# Reshaping a nanobody's interface with GldD

The starting design is a nanobody that sits across a group of strands and a neighboring helix on GldD, a gliding motility lipoprotein from Flavobacteriaceae. Its CDR3 lays two phenylalanines against the strands, CDR2 meets the surface around the target's Tyr155, and CDR1 reaches toward two glutamates.

Target: MKKIRFSIFIIPFIFLYACTDDVLPKPKAFLRLEYPETLYQKVVSDCPYSFQVSQSSIVEFENNCWMKINYPKLKATIHITYRRVNNNLDEVLREVEKLTFEHTVKADGIGIGQPFENNEGKVYGKIINIEGDVASNLQFHATDSVKNVLYGTLYFDIKPNYDSIIPAIDYIEKDIKNLMESVEWK

Starting nanobody: QVQLVESGGGSVQAGGSLRLSCAASGNTSRIKIVGWFRQGPGKEREGVASILTRDGRTYYTDSVKGRFTISQDNAKNTIYLQMNSLKPEDTAMYFCAGSSFPGFFGLREEDYAYWGRGTQVTVSS

Predicted complex (target, then binder):
């Protein structure tokens, strides 16, 4: 009878080993907790385009349907310009590529570019990631291939350490992809 | 609400030097690029040099490379254009300009929303 009671005490001790605490929390939670899921809203204006932006961003309209999309908590801004094209689309697109090339001075790496195509919405373009200490690490354009060109760049207000801003770049890139997917020409 | 004021213009003989200053006041945090432009007699206004205020990176038109240097003094909110080895072809009204759109870093006049009144530079042979 006394041996059975002692054996029962040992069994609870075995269960404590099965619930061990020897594994430290993985550092992955640090990266995930910094950037919450984005909710979007449509930008409403008299401009010949519309798209969606982060609900946590602040839109500032400028002349000629240019705009800024501010991320105050990230100290970052997407700068967007608009051009109406009159029979010179190839020239305008070559200018966009030239501006991209001029930003690559002292780049550590340049992505090939991620082509974007939405035939239903007539939205065609590219997103380019530029690594290193450059003026802008993300650039994009969107066009209907006939008369409308949007050109955008991501800019940080303070000279960034590139490694420290990679998570912010990746976070905002998702918003840029959603922006391009949501473009409507008017 | 941004004001740009040029100074340092004048007359100089060919081969001489001048330093232009552009003093910024008002809401200067909006200025991401400062550029110098010039307009010679009977000519279109052209870009000369620009500087990205965040990190000091510069751009120059080919005709001034190696002779002109753009620089900044953030403590004074002032941008300088040091002009060396001046030629008669450099004779122009020089304008300081500011942009709030850093993605178009360069010398396109259309990218600059804020303009000074200009300062005259005359280079005699």

All structures and binding changes here come from a computer model's assessment of predicted interfaces, not from measurements. Numbering is sequential along each chain, and swapped residues always belong to the nanobody. Each mutant is made from, and compared with, the best design so far: the incumbent.

## The CDR2 arginines and the strand face

The first mutant pairs Arg54Gly with Tyr59Phe in CDR2. Arg54 hydrogen-bonds to the target backbone at Val134 and Phe156 and rests against Tyr155 and Asp157 through Lys159, while Tyr59 only grazes the target's Glu102. Predicted affinity falls sharply, and no reliable pose emerges. Losing the well-connected arginine is the likelier cause, though the swaps are not separated.

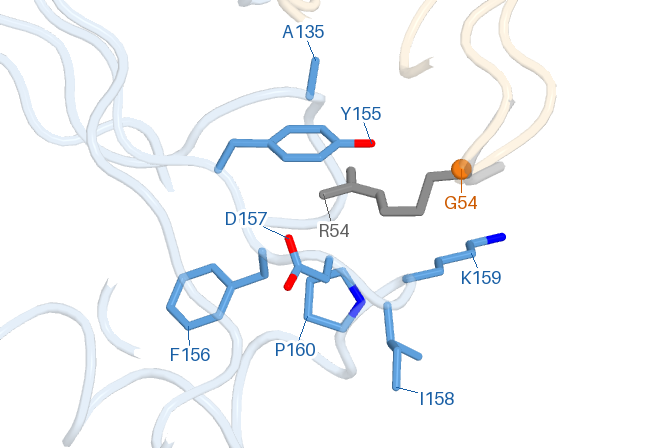
Arg54Gly overlaid on the earlier pose near the target's Tyr155 and Phe156, with the old side chain gray, the new one orange and target residues blue. Each close-up shows one of several predicted models, with close polar atoms joined by dashes; a bond that most other predictions lack is treated as absent in the text.

Phe101Met and Phe105Asn both alter CDR3. Phe101 lies against the target's Glu62, Trp66, Met67, Lys68, His79 and Thr81; Phe105 merely brushes Glu102 and His103 on its helix. This mutant is predicted to bind more weakly. Met101 no longer reaches Thr81, Asn105 hydrogen-bonds to the target's Glu95, and the pose shifts, costing some CDR2 packing. A flexible methionine may fill the strand face less well than a flat ring.

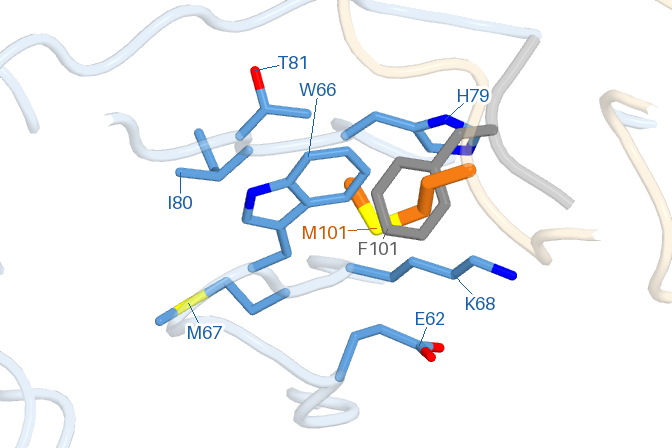
Phe101Met beside the target's Trp66, His79 and Thr81.

Arg54Tyr and Arg57Gly replace both CDR2 arginines. Arg54 holds the backbone bonds just described, while Arg57 forms a salt bridge and a backbone hydrogen bond with the target's Asp133 and touches Val134. The pair is expected to hurt badly, and the model cannot place the nanobody with confidence. Stripping both polar anchors may leave the loop unsecured.

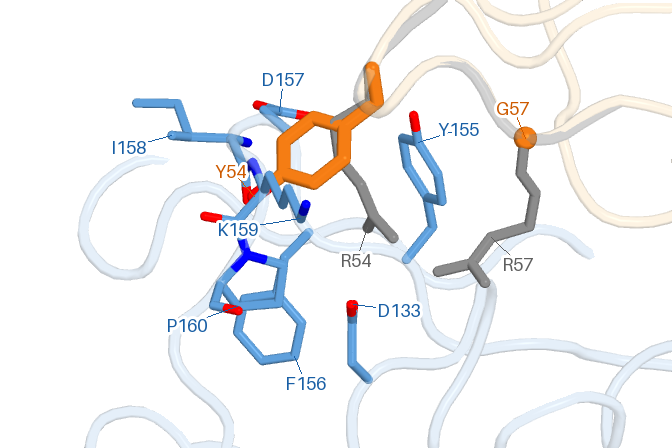
Arg54Tyr and Arg57Gly superimposed on the earlier pose, near the target's Asp133 and Phe156.

Next come Arg30Tyr in CDR1 and Phe101Ile. Arg30 makes salt bridges to the target's Glu60 and Glu62, close to the like-charged Lys68, and Phe101 covers the Trp66 patch. The modelled interaction gets much weaker, with no dependable pose. Either the lost charge or isoleucine's shorter, branched shape could be responsible.

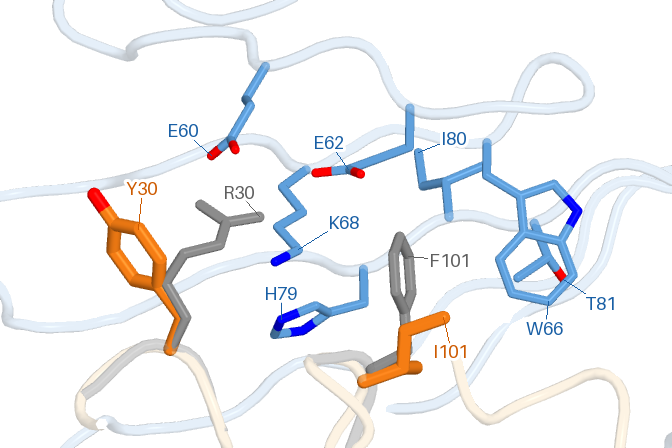
Phe101Ile and Arg30Tyr laid onto the earlier pose by the target's Glu60, Glu62 and Trp66.

## CDR3 along the helix

Gly103Val adds a side chain where the nanobody makes a backbone hydrogen bond to the target's His103. The swap is predicted to diminish binding. Val103 touches the target's Trp66, but the hydrogen bond disappears, as does some CDR2 packing. Glycine probably allows a close fit or a backbone turn that larger residues disturb.

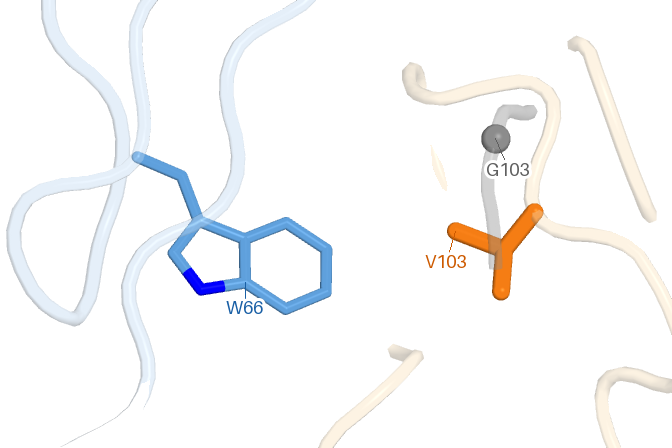
Gly103Val by the target's Trp66, with the old binder laid onto the new pose.

Another mutant combines Phe104Met and Gly106Arg. Phe104 nestles among the target's Trp66, Thr81, Leu99 and Tyr151, whereas Gly106 has no lasting contact. Predicted affinity rises, and the incumbent takes on both swaps. Met104 keeps the same neighbors, and Arg106 lies against the target's Leu99 and forms a salt bridge with Glu102. Arginine's long stem and charged tip plausibly suit this mixed hydrophobic and acidic surface, although methionine may contribute too.

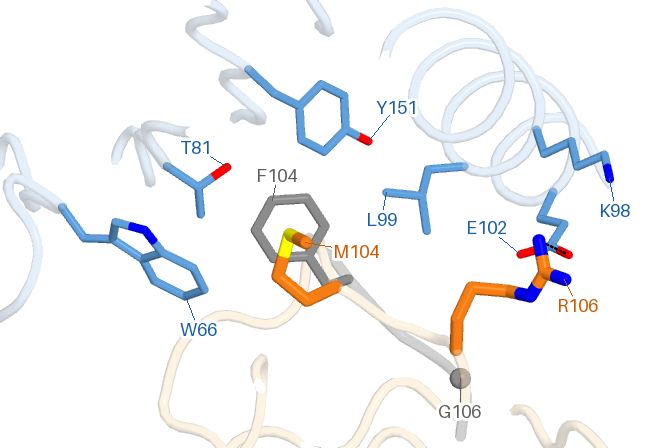
Phe104Met and Gly106Arg among the target's Trp66, Leu99, Glu102 and Tyr151.

## Around the target's Tyr155 and His79

Arg54Thr arrives with Asp111Lys in CDR3. Arg54 now bonds to the target backbone at Ala135 and Phe156, and Asp111 leans on the target's Trp66. This mutant is predicted to bind far more weakly and has no trustworthy pose. Threonine lacks arginine's reach, and the charge reversal may be unwelcome near the target's Arg83.

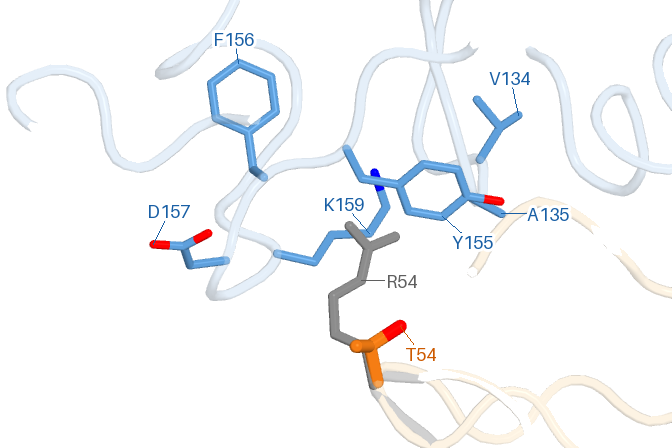
Arg54Thr overlaid on the earlier pose beside the target's Ala135, Tyr155 and Phe156.

Lys32Tyr changes a CDR1 residue that makes no consistent contact with GldD. The swap is expected to help, and it joins the incumbent. Tyr32 settles against the target's His79 and Tyr155, while the nanobody's Arg30 trades its glutamate partners for Asp157. The likely benefit is a rigid ring covering aromatic surface that lysine leaves unused.

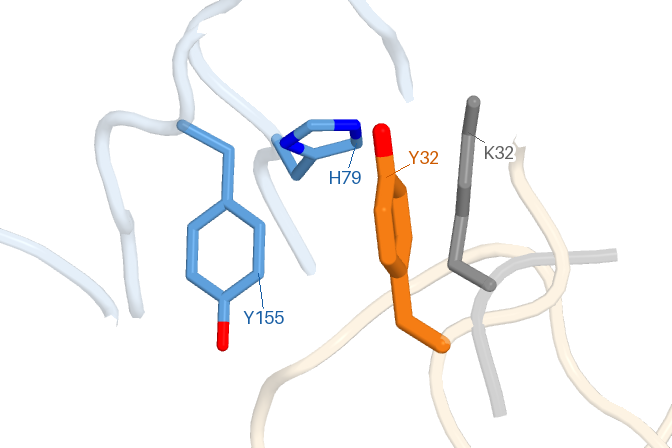
Lys32Tyr next to the target's His79 and Tyr155.

Tyr32Arg and Phe101Gln replace rings that both touch the target's His79, with Tyr32 also meeting Tyr155 and Phe101 spanning the Trp66 patch. Predicted affinity falls steeply, and no convincing pose remains. Flexible polar side chains seem poor substitutes here, though their shares of the loss are unknown.

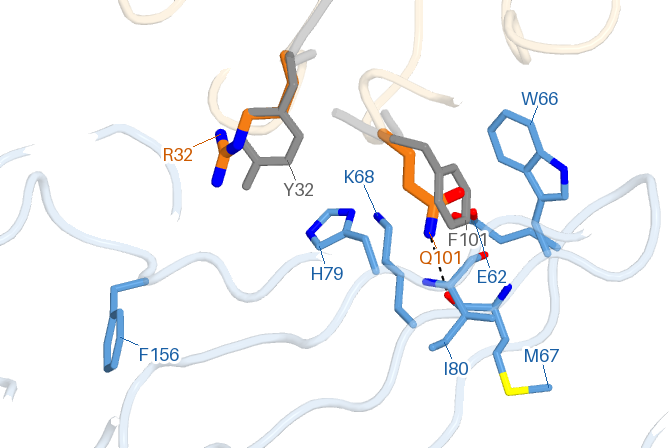
Phe101Gln and Tyr32Arg near the target's Trp66, His79 and Phe156.

Arg54Ser is coupled with Ser100Arg in CDR3. Arg54 touches the target's Ala135, Tyr155 and Lys159 and bonds to the Phe156 backbone; Ser100 hydrogen-bonds to the target's Lys68. The modelled interaction gets far weaker, leaving the placement uncertain. Serine is probably too short at 54, and Arg100 could be repelled by Lys68.

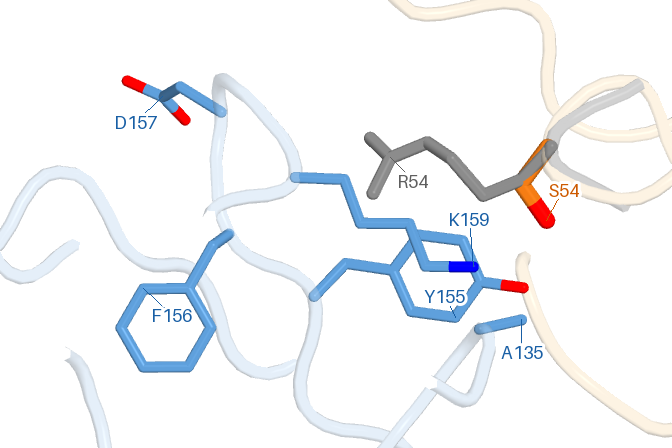
Arg54Ser superimposed on the earlier pose near the target's Tyr155, Phe156 and Lys159.

Arg54Tyr returns, this time with Gly103Tyr. Arg54 has those same contacts, and Gly103 skims the target's Leu99 and Tyr151. Together the swaps are predicted to diminish binding greatly, without a credible pose. Tyrosine may fail to reproduce arginine's backbone bonding, crowd the space around 103, or both.

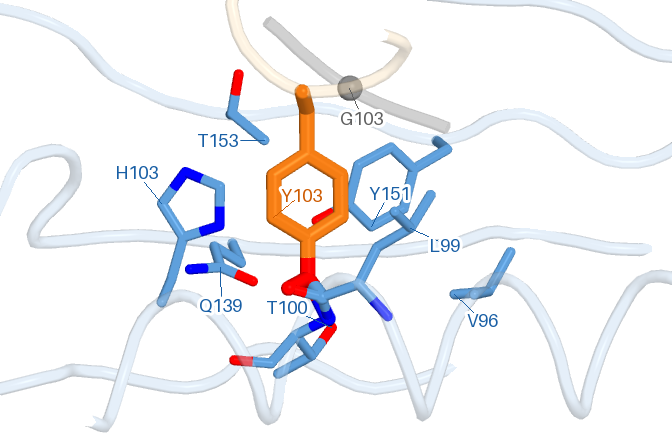
Gly103Tyr amid the target's Leu99, His103 and Tyr151.

Tyr32Gln and Asp55Phe remove a ring from CDR1 and add one to CDR2. Tyr32 rests on the target's His79 and Tyr155, while Asp55 hardly reaches Ala135. The combination is expected to hurt considerably. Gln32 keeps Tyr155 but loses His79, and Phe55 meets the target's His103 and Ala135. The added packing apparently cannot replace the tyrosine's, or brings a cost of its own.

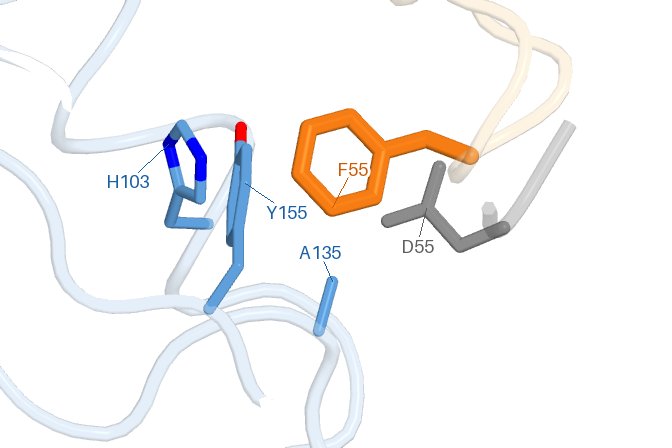
Asp55Phe beside the target's His103, Ala135 and Tyr155.

## The CDR1 and CDR2 edges

Arg30Ser shortens the residue that forms a salt bridge with the target's Asp157. Predicted affinity falls a long way. Ser30 finds no stable partner, which suggests that the bridge matters with CDR2 as it stands.

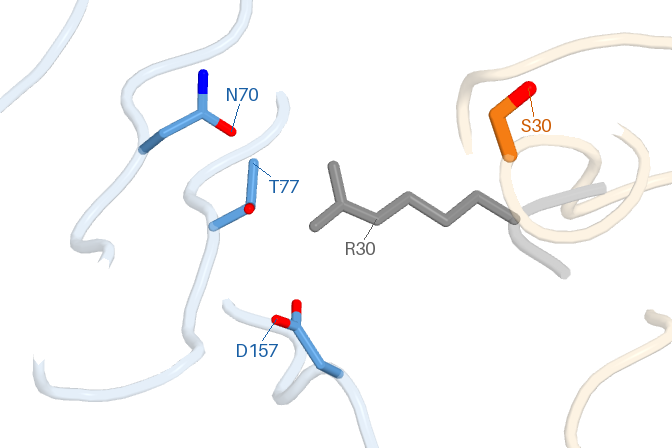
Arg30Ser near the target's Asn70, Thr77 and Asp157.

Arg30Ser is then combined with Arg57Ile. In the incumbent, Arg30 still pairs with the target's Asp157, and Arg57 touches the target's Val105. This mutant is predicted to bind more tightly, so both swaps are carried forward. Ser30 again has no partner, but Ile57 lies against the target's Glu102 and His103, and the nanobody's Asp55 gains hydrogen bonds to His103 and Tyr155. Comparison with Arg30Ser alone credits Arg57Ile, at least alongside Ser30. A compact hydrophobic residue may seat CDR2 better against the helix, making the salt bridge dispensable.

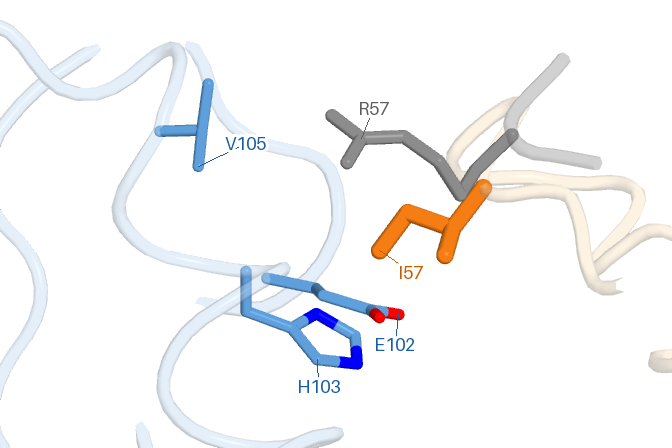
Arg57Ile by the target's Glu102, His103 and Val105.

## CDR3 from Pro102 to Asp111

Pro102Ala opens up a CDR3 ring that contacts the target's His79 and Tyr155. Predicted affinity is essentially unchanged, and the incumbent keeps proline. Ala102 still touches Tyr155, and its backbone hydrogen-bonds to His79. The nanobody's Met104 also gains backbone bonds while Arg54 loses its bond to the target's Phe156, so gains and losses may cancel.

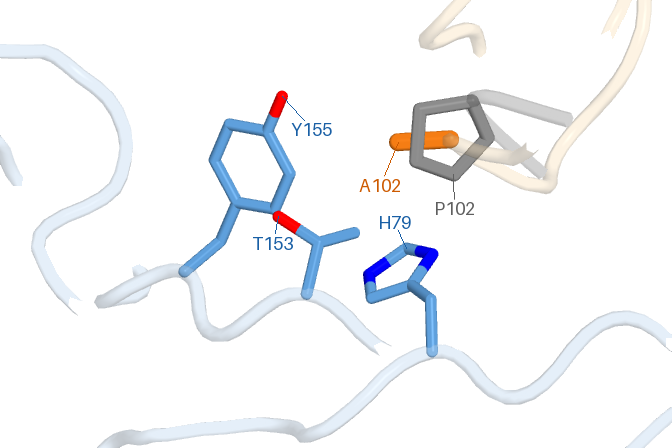
Pro102Ala near the target's His79, Thr153 and Tyr155.

Asp111Glu lengthens a residue that rests on the target's Trp66 and now forms a salt bridge with Arg83. The modelled interaction holds about steady, so aspartate stays. Glu111 preserves both contacts, suggesting that either acid can reach.

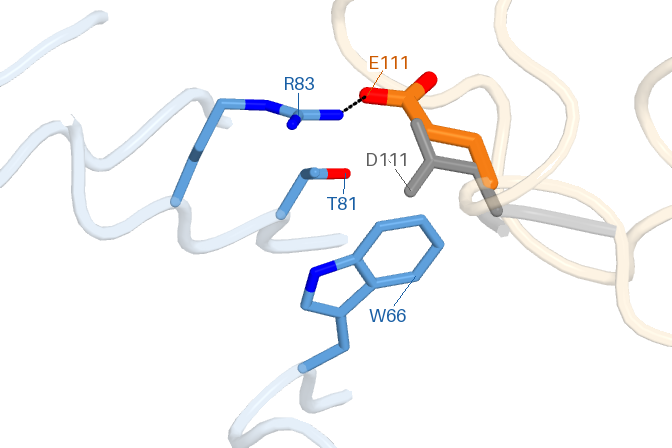
Asp111Glu beside the target's Trp66, Thr81 and Arg83.

Gly103Trp puts a large ring where glycine lightly touches the target's Thr81, Leu99 and Tyr151. It is expected to hurt, and the incumbent stands. Trp103 contacts the target's Trp66 and Thr81, but the nanobody's Met104 loses its packing against Thr81, Tyr82 and Val149. As with valine, added bulk seems to gain local contact at the expense of the surrounding fit.

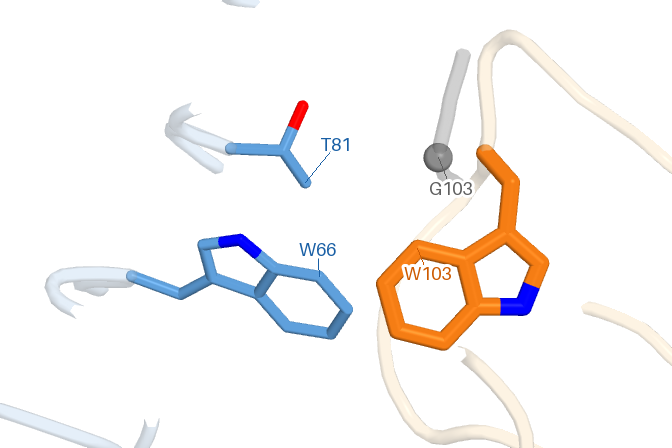
Gly103Trp next to the target's Trp66 and Thr81.

## What the GldD surface favors

The best design carries Arg30Ser, Lys32Tyr, Arg57Ile, Phe104Met and Gly106Arg. It is predicted to bind far more tightly than the start, through a confidently modelled interface.

Final nanobody: QVQLVESGGGSVQAGGSLRLSCAASGNTSSIYIVGWFRQGPGKEREGVASILTRDGITYYTDSVKGRFTISQDNAKNTIYLQMNSLKPEDTAMYFCAGSSFPGMFRLREEDYAYWGRGTQVTVSS

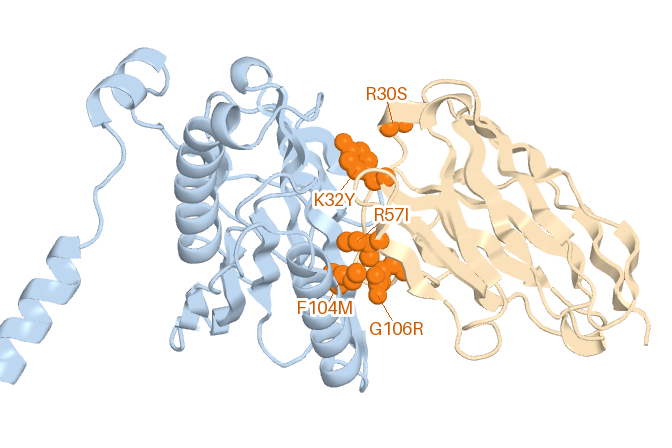
The whole final complex, with GldD pale blue, the nanobody pale orange and side chains that differ from the start as orange spheres.

On the strands, the predictions favor rings: Tyr32 against the target's His79 and Tyr155, and Phe101 across its Trp66 patch. Beside them, the nanobody's Met104 supplies hydrophobic packing around the target's Val96 and Tyr151. Along the helix, they favor Arg106 pairing with the target's Glu102 and a compact Ile57 near its His103, to which Asp55 hydrogen-bonds. Arg54 reaches the target's Phe156 backbone. Position 111 accepts either acid opposite the target's Arg83, and 102 accepts proline or alanine.

The predictions argue against bulk at Gly103, and against removing Arg30 without the accompanying Ile57. Every mutant that replaces Arg54, Phe101 or Tyr32 also has lower predicted affinity, so these are best kept, although each was replaced only alongside another swap.